# Mutating a nanobody against a bacterial DUF3842 family protein

The target, a bacterial DUF3842 family protein: MALFYIFDTFSPGSDFYLRIAVVDGQGGGIGRHITIKLREELDPEVEILALGTNAAATVAMLKAGANEGATGERAIIYNAPRVDAITGSVAIILADAMLGEVTPAVAAAIAASPARKFLLPINKAGVEIIGVTPEPLPHLIDALARRLKTFCEGGCRRDV

The starting binder, a 126-residue nanobody: QVQLVESGGGLVQAGGSLRLSCAVSGRTDSINTVGWFRQAPGKEREFVAGIRWISGRSYVADSAKGRFTISRDNAKNSVYLQMDSLKPEDTALYYCAAGRSARSSKIPDPDAWDYWGQGTQVTVSS

This is the structural model for those sequences.
């Protein structure tokens, strides 16, 4: 009896994978937690790009399971329009947030990027987002991961 | 919904070039990938090239690699297939397709694509 062996010969290069940037600064704590959760929940083919305003933040996200990382203002500006989604604290689009580590140029590049933005409503900059119910950070990260999973799978928009 | 309208097909001699365009309209925030498939008479629909709608990362199938280039223009919500060094075996009905799925292993499967254009004919004469 002949043994049938099915080859899956379609294997696009890594440059075709869906790419999500996680942006953080300071000690990288929020970015680390986001990255851990995304690595747990998302399809392994999804690339996670760690973008730190400083090296400590980048390393924290790399250790958490990001596929690649880059550090600094120029790296964030360069990569912001070259990913499919950007995630992090809402602070990453607030000029001079994170004790100035989110420079105005970084904030503008992220905000103006065509990438979809999935931002946690964590407020250390005196910003109140009307309509957002306060939640513990673990719950916010769970919700973020669910939304990014839906985005990566091309899921239907939810109106309610 | 998403609507896809192809243009740029036609008759060309072997060795020639054509540029196909796909205008994308509607709920474009619901798609992750746009691509091109082709179907020759009596054959199955075949993946040709795909591009991520937002990032612009792209892939061209082995049968067309080095000859075809896929690109996009986000300002015009359009995707292009530049076809160079055309051969008679490239003759087919070319479809633009859009998918919500992000899974790269499913890209060559036509059933993974949610929206389709009506197609534009490309005929390469010898």
């Amino acid at each position: 009896m002949a043994l049938f062996y099915i080859f899956d010969t379609f294997s696009p290069g890594s440059d075709f994978y869906l790419r999500i940037a996680v942006v953080d600064g300071q000690g990288g704590g929020i970015g680390r937690h986001i990255t851990i959760k995304l690595r747990e929940e998302l399809d392994p083919e999804v690339e996670i790009l760690a973008l730190g305003t400083n090296a400590a933040a980048t390393v924290a996200m790399l250790k958490a399971g990001a596929n690649e990382g880059a550090t600094g203002e120029r790296a964030i500006i360069y990569n912001a329009p070259r990913v499919d989604a950007i995630t992090g604290s809402v602070a990453i689009i607030l000029a001079d947030a994170m004790l100035g580590e989110v420079t105005p140029a970084v904030a503008a590049a992220i905000a103006a990027s065509p990438a979809r933005k999935f931002l946690l409503p964590i407020n250390k900059a005196g910003v109140e987002i009307i309509g957002v119910t306060p939640e513990p950070l673990p719950h916010l990260i769970d919700a973020l991961a669910r939304r990014l999973k839906t985005f990566c799978e091309g899921g239907c928009r939810r109106d309610v | 919904q998403v609507q896809l309208v192809e243009s740029g097909g036609g008759l060309v001699q072997a060795g020639g070039s054509l540029r196909l365009s796909c205008a994308v309209s509607g709920r474009t925030d619901s798609i992750n990938t746009v691509g091109w498939f082709r179907q020759a008479p009596g054959k199955e629909r075949e993946f040709v090239a795909g591009i991520r709608w937002i990032s612009g990362r792209s892939y061209v199938a082995d049968s067309a690699k080095g000859r075809f280039t896929i690109s996009r223009d986000n300002a015009k919500n359009s995707v292009y297939l530049q076809m160079d060094s055309l051969k008679p075996e490239d003759t087919a009905l070319y479809y633009c397709a859009a998918g919500r799925s992000a899974r790269s292993s499913k890209i060559p499967d036509p059933d993974a694509w949610d929206y389709w254009g009506q197609g534009t004919q490309v005929t390469v004469s010898s």

The site combined an aromatic stretch of the target around Phe16 and Tyr17, the acidic residues Asp43, Glu45, Glu47 and Asp84, and a helix carrying Phe151 and Cys152. The binder's CDR2 lay against Phe16 and Asp84, while CDR3 reached from Tyr17 and Glu45 to the end of that helix. Numbering is sequential along each chain and follows no antibody scheme.

All structures and outcomes here were computed, and none was measured. Every mutation was in the binder, and each variant was compared with its parent, the best design up to that point.

1. Together, p.Asp29Asn, p.Tyr59Arg and p.Ser105Ala seemed not to matter for predicted binding. In CDR2, Tyr59 had rested on target Phe10, Pro12 and Phe16, and arginine kept only Phe16. Position 29 in CDR1 lost its backbone hydrogen bond to target Arg116, while 105 in CDR3 stayed peripheral. The binder also shed its other Phe10 contacts and Asn32's bond to target Phe151, but gained packing on Phe16 and Leu18, which may have compensated. The starting design remained the parent.

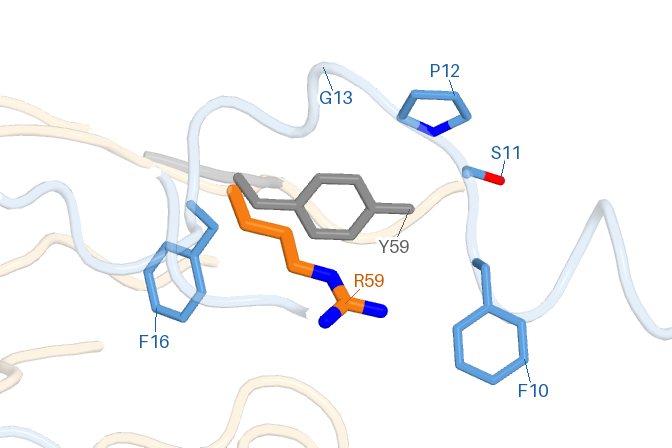
The p.Tyr59Arg mutation near target Phe10, Pro12 and Phe16, with the old side chain gray, the new one orange and target residues blue. Only one of the repeated predictions is pictured each time, with dashes for its possible hydrogen bonds; the text counts only contacts that most of the models share.

2. With p.Asn32Leu, p.Ala102Gly and p.Trp113Tyr, the complex was predicted to be less stable. The variant could not be placed reliably, so only the parent's contacts offered clues. Leucine cannot make the side-chain hydrogen bond that Asn32 gave to the backbone of target Phe151. Glycine removed the methyl group lying against target Leu18 and Cys152, and Trp113 had no lasting contact to lose. The set was dropped.

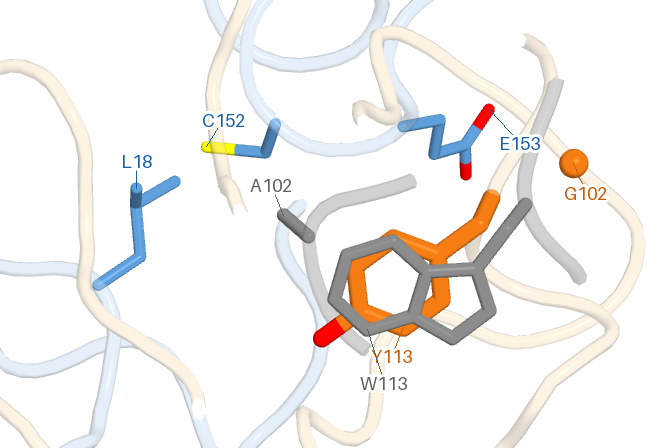
The p.Ala102Gly and p.Trp113Tyr mutations, overlaid on the parent's pose, with target Leu18, Cys152 and Glu153.

3. Combining p.Asn32Trp, p.Thr33Val and p.Ser55Val pushed predicted binding downward and left the pose uncertain. Ser55 in CDR2 had bonded to target Asp84 through both backbone and hydroxyl, and valine has no hydroxyl to offer. Tryptophan replaced the small amide at 32 with a bulky ring, while Thr33 had only grazed target Phe16. Lost polar contacts were a plausible cause, and the parent stood.

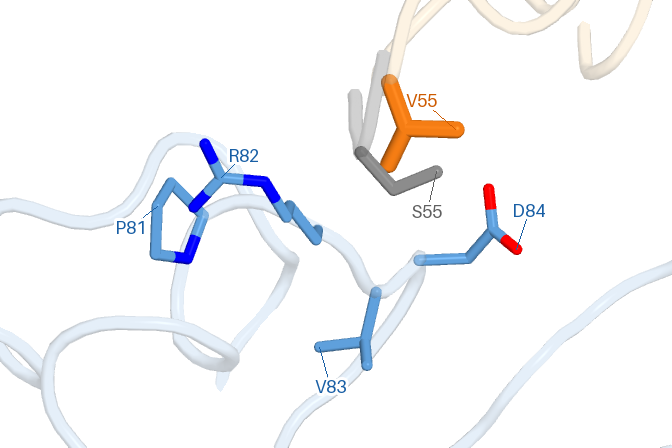
The p.Ser55Val mutation beside target Arg82, Val83 and Asp84.

4. The pair p.Ile51Pro and p.Ala102Asn seemed to hurt predicted binding, and no dependable pose emerged. Ile51 hardly reached target Phe16, but proline restricts the backbone and could have distorted the start of CDR2. Asparagine put a polar group where Ala102 had met the nonpolar target residues Leu18 and Cys152. Either could have been responsible, and neither was kept.

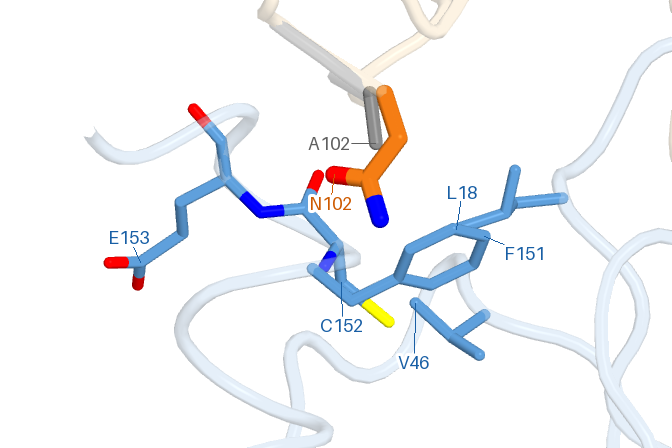
The p.Ala102Asn mutation, overlaid on the parent's pose, near target Leu18, Phe151 and Cys152.

5. Once the binder acquired p.Asn32Met, p.Ser55Gly and p.Gly99Ala, the modelled complex was less stable, with no settled orientation. Gly99 in CDR3 had made no regular contact. The other mutations again removed the groups that bonded to target Phe151 and Asp84. Since both smaller and larger replacements at 55 had now fared poorly, the hydroxyl may have mattered, although Asn32 changed each time too. The variant was discarded.

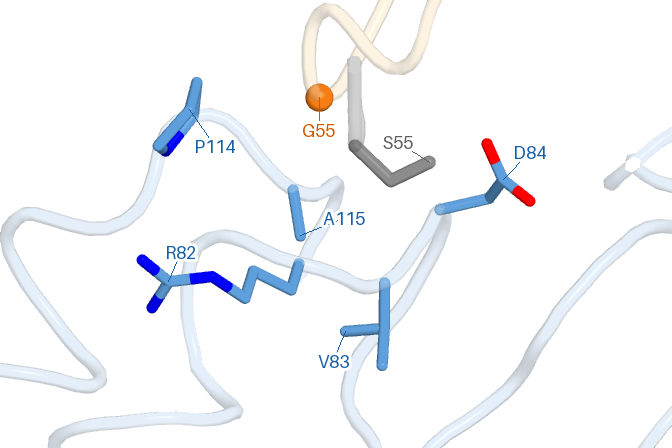
The p.Ser55Gly mutation near target Val83, Asp84 and Pro114.

6. In CDR3, p.Ser104Tyr with p.Ser105Ile lowered predicted binding. Ser104 had sat against target Tyr17 and bonded to Glu45 through backbone and side chain, while Ser105 brushed Phe10 and Glu45. The pair gave up the small hydroxyls and put a greasy side chain near a carboxylate. Without a trustworthy pose, their effects could not be separated, and the parent was retained.

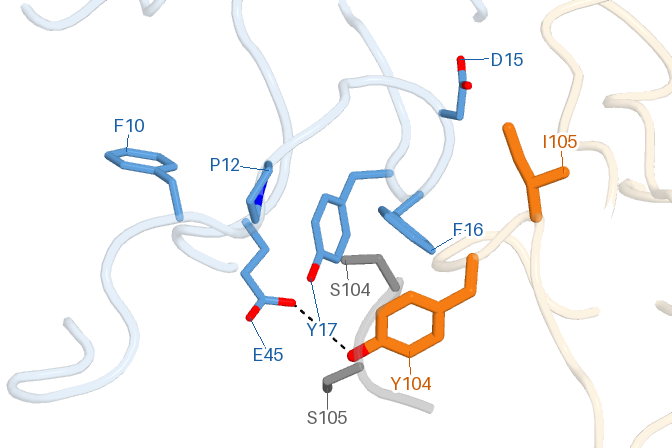
The p.Ser104Tyr and p.Ser105Ile mutations with target Phe10, Phe16, Tyr17 and Glu45.

7. Introducing p.Tyr59Glu and p.Ser104Ile appeared to weaken predicted binding, and the binder's position became unclear. Glutamate put a short, charged side chain where a ring had covered target Phe10, Pro12 and Phe16, plausibly a poorer fit than the long arginine of variant 1. Isoleucine at 104 could not hydrogen-bond to target Glu45 through its side chain. Both were left behind.

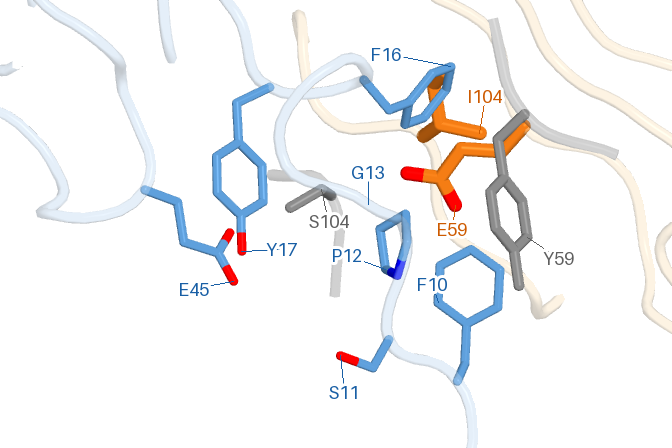
The p.Ser104Ile and p.Tyr59Glu mutations, overlaid on the parent's pose, with target Pro12, Phe16, Tyr17 and Glu45.

8. With p.Ser58Asn and p.Arg103Tyr, the complex was predicted to be more stable. In CDR3, Arg103 had formed a salt bridge with target Asp43. Tyrosine gave that up but lay across Asp43, Glu45, Cys152 and Glu153, suggesting that broad packing was worth more here than an ion pair. Position 58 in CDR2 only skimmed target Asp15 and Phe16 before and after, though its share was not isolated. This variant became the parent.

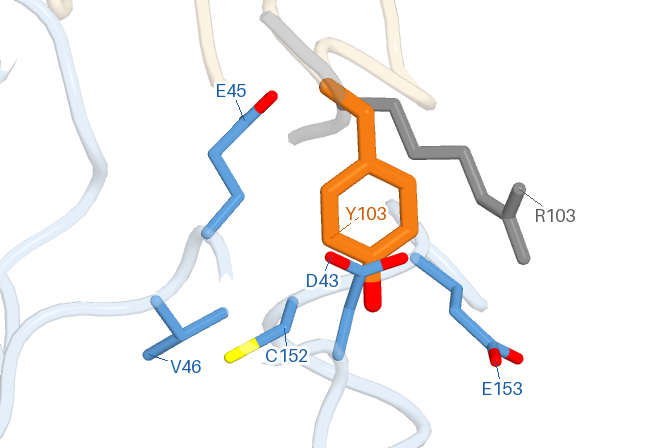
The p.Arg103Tyr mutation among target Asp43, Glu45, Cys152 and Glu153.

9. On its own, p.Ile107Val moved predicted binding essentially nowhere. Valine kept this CDR3 position against target Phe10 and Phe16, so the extra carbon of isoleucine seemed dispensable. The binder's Tyr103 slipped off target Glu45 without evident cost. The parent kept its isoleucine.

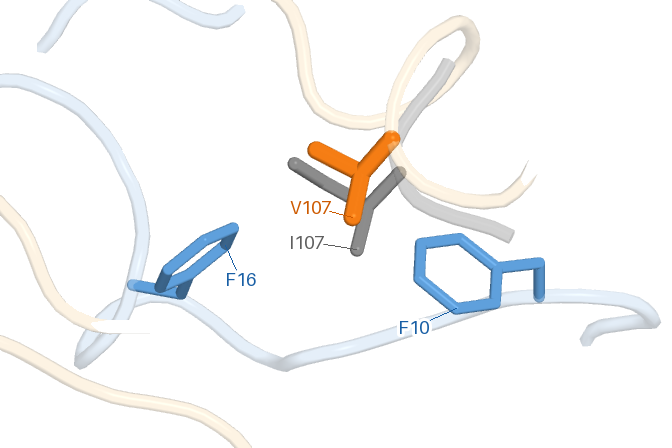
The p.Ile107Val mutation beside target Phe10 and Phe16.

10. In CDR2, p.Ser55Lys and p.Arg57Glu seemed to hurt predicted binding severely, leaving no credible pose. Arg57 had hydrogen-bonded to the target backbone at Ser14, Asp15 and Tyr17 and paired with Glu47, despite the nearby positive charge of Arg19. Glutamate cannot donate those bonds and would be expected to repel Glu47. Lysine, though opposite in charge to target Asp84, may have been too long for the serine's place. The pair was rejected.

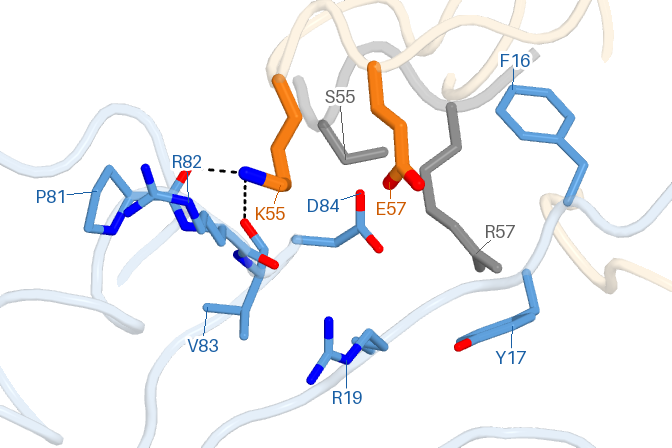
The p.Arg57Glu and p.Ser55Lys mutations with target Tyr17, Arg19, Val83 and Asp84.

11. Carrying p.Arg57Gly, p.Tyr59Arg and p.Ile107Trp, the binder was predicted to form a less stable complex, of uncertain geometry. Glycine removed the whole side chain behind Arg57's polar network, and tryptophan may have crowded target Phe10 and Phe16. Arginine at 59 had been tolerated in variant 1, making it the weaker suspect. The parent was unchanged.

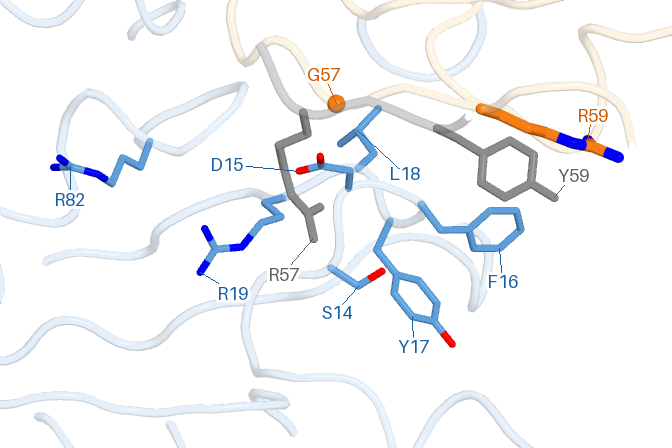
The p.Arg57Gly and p.Tyr59Arg mutations near target Asp15, Phe16, Tyr17 and Arg19.

12. Together, p.Ser30Thr, p.Gly50Lys and p.Asn58Gly drove predicted binding sharply downward, and the variant could not be positioned with confidence. The old contacts explained little: Ser30 in CDR1 had rested on target Cys156, and the CDR2 residues 50 and 58 only just reached Phe16. Lysine may have found no room where glycine sat, and glycine at 58 may have loosened the loop. None was carried forward.

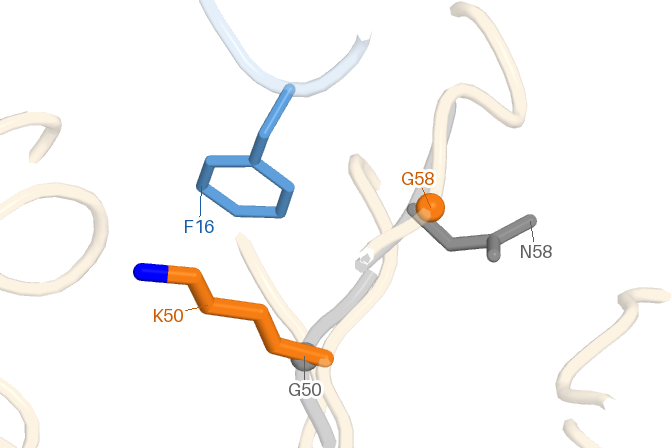
The p.Asn58Gly and p.Gly50Lys mutations with target Phe16.

13. The CDR2 pair p.Arg52Pro and p.Tyr59Phe appeared very damaging to predicted binding, with no reliable placement. Arg52 had bonded to the backbone of target Phe16 and lain against Phe16 and Leu18. Proline offers neither that reach nor a hydrogen-bond donor. Phenylalanine preserved the ring at 59, so position 52 was the likelier cause. The parent stayed.

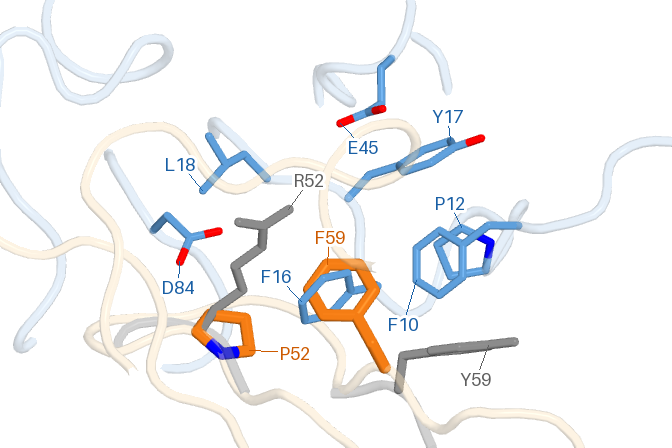
The p.Tyr59Phe and p.Arg52Pro mutations, overlaid on the parent's pose, with target Phe10, Pro12, Phe16 and Leu18.

14. Given p.Gly50Glu, p.Arg57Lys and p.Tyr103Leu, the complex was expected to be far less stable, and its arrangement was unresolved. Lysine kept the charge at 57 but lacked the guanidinium that can bridge several target carbonyls. Leucine removed the ring spanning target Asp43 to Glu153, and glutamate again put bulk and charge at 50. Any of these could have contributed, and all were dropped.

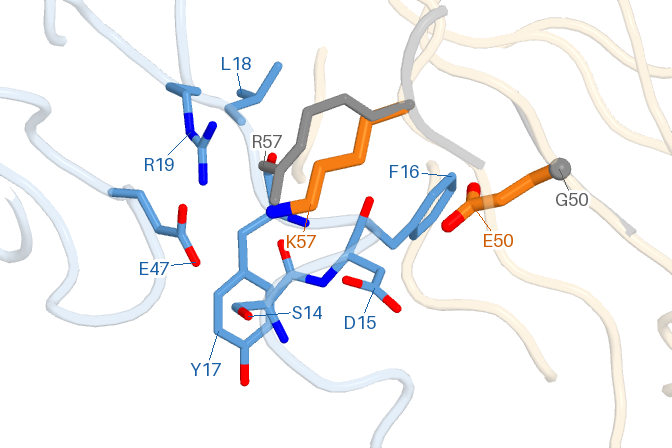
The p.Arg57Lys and p.Gly50Glu mutations, overlaid on the parent's pose, with target Asp15, Phe16, Tyr17 and Glu47.

15. Pairing p.Ile54Leu with p.Ser105Arg pushed predicted binding upward. Ser105 had scarcely reached target Glu45, whereas arginine formed salt bridges with Asp43 and Glu45, bringing positive charge back to the patch that Arg103 had once addressed. Leucine in CDR2 stayed on target Asp84 and Phe151 but lost Ala115. The new ion pairs were the more plausible source of the gain, and both mutations passed into the new parent.

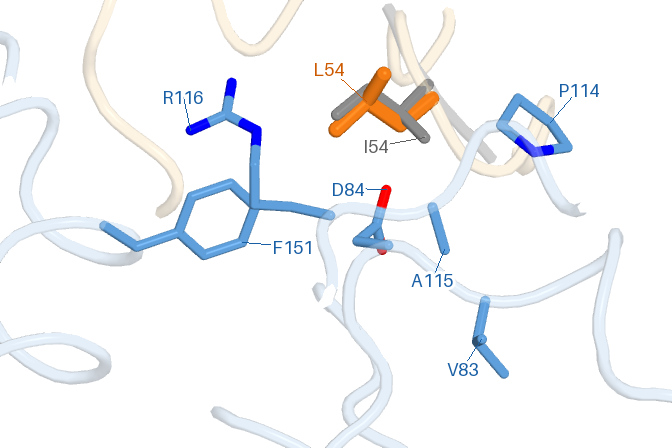
The p.Ile54Leu mutation near target Asp84, Ala115 and Phe151.

16. The combination of p.Arg52Lys, p.Arg57Leu and p.Ser104Arg seemed to harm predicted binding greatly, and no convincing pose was found. Both CDR2 guanidinium groups that had held the target backbone around Phe16 were gone, and leucine could not pair with Glu47. Arginine at 104 might have suited target Glu45, but any benefit was hidden. The parent was kept.

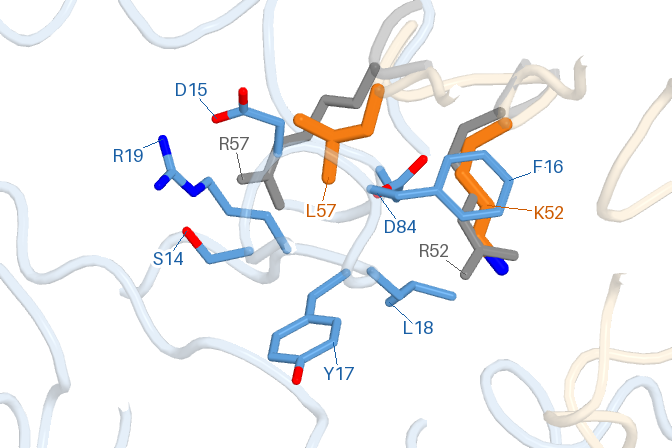
The p.Arg57Leu and p.Arg52Lys mutations, overlaid on the parent's pose, with target Asp15, Phe16, Tyr17 and Arg19.

17. With p.Ala102Ile alone, the modelled complex was more stable. Alanine had touched target Leu18 and Cys152 and shared a backbone hydrogen bond with Cys152, yet isoleucine made no persistent contact. The binder's Arg105 gained a backbone bond to target Glu45, while Asn32 lost its bond to Phe151. These contacts did not account for the gain, though the branched side chain may have reshaped CDR3. The variant became the parent.

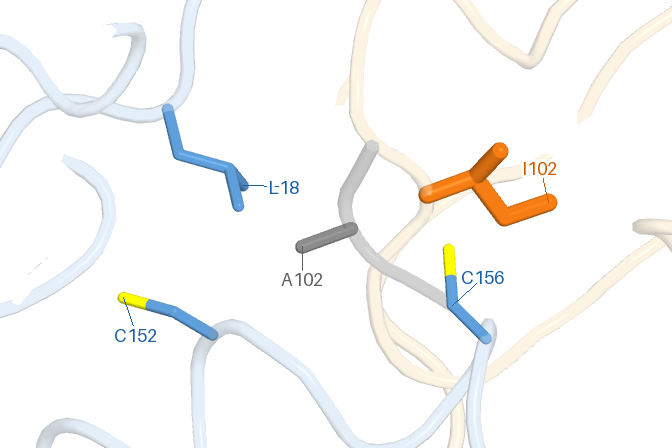
The p.Ala102Ile mutation with target Leu18, Cys152 and Cys156.

18. In CDR3, p.Ser101Gly, p.Ser104Tyr and p.Pro108Lys raised predicted binding. Ser101 had packed against target Leu18 and Cys152 and bonded to Phe151 and Gly155; glycine instead made backbone bonds to Cys152 and Arg157. Tyr104 lost the serine's side-chain bond to target Glu45 but kept the backbone one, stayed on Phe16 and Tyr17, and traded Pro12 for Gly13. Position 108 made no stable contact either way.

Elsewhere in the binder, Asn32 regained target Phe151, Thr33 settled on Phe16 and Tyr59 left Pro12. Tyrosine at 104 had also appeared in the poorer variant 6, so its effect probably depended on its neighbours. All three mutations were kept, with none individually credited.

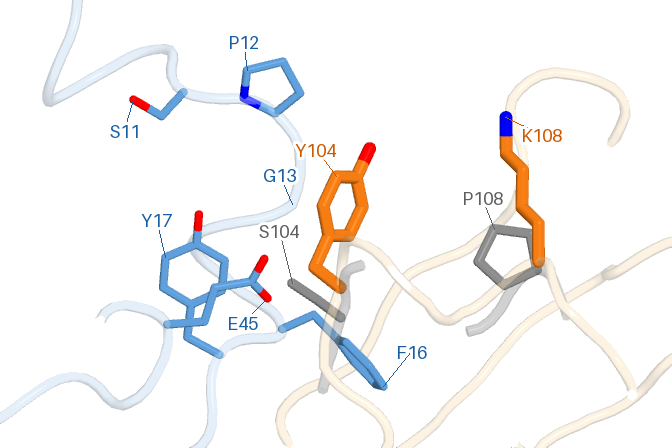
The p.Ser104Tyr and p.Pro108Lys mutations with target Gly13, Phe16, Tyr17 and Glu45.

Variant 18 was the best overall, with a confidently modelled interface and far better predicted binding than the start. It carried p.Ile54Leu, p.Ser58Asn, p.Ser101Gly, p.Ala102Ile, p.Arg103Tyr, p.Ser104Tyr, p.Ser105Arg and p.Pro108Lys.

Its sequence: QVQLVESGGGLVQAGGSLRLSCAVSGRTDSINTVGWFRQAPGKEREFVAGIRWLSGRNYVADSAKGRFTISRDNAKNSVYLQMDSLKPEDTALYYCAAGRGIYYRKIKDPDAWDYWGQGTQVTVSS

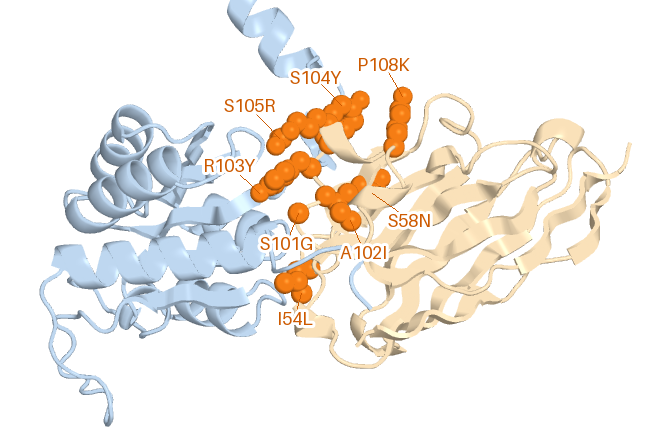
The whole final complex, with the target pale blue, the binder pale orange and side chains that differ from the start as orange spheres.

For this target, the predictions favor a CDR2 that keeps its polar contacts. Arg52 and Arg57 held the target backbone around Phe16, Arg57 also paired with Glu47, and Ser55 bonded to Asp84. Beside them, an aliphatic residue at 54 covered target Phe151, and Asn32 in CDR1 bonded to that residue's backbone. Target Phe16 was the hub of the packing, met by binder Thr33, Arg52, Tyr59, Tyr104 and Ile107, whereas contact with Phe10 appeared dispensable.

In CDR3, the predictions favor tyrosine at 103 and arginine at 105 against the target's Asp43 and Glu45. They also favor isoleucine at 102, for reasons the contacts left unclear, and in that setting a glycine at 101 bonding to target Cys152, together with tyrosine at 104.

They disfavor replacing Asn32, Arg52, Ser55 or Arg57, even with lysine in place of arginine, as well as proline in CDR2 and long charged side chains at 50. Those warnings all came from variants with several mutations, so they are firmer for the combinations than for any single position.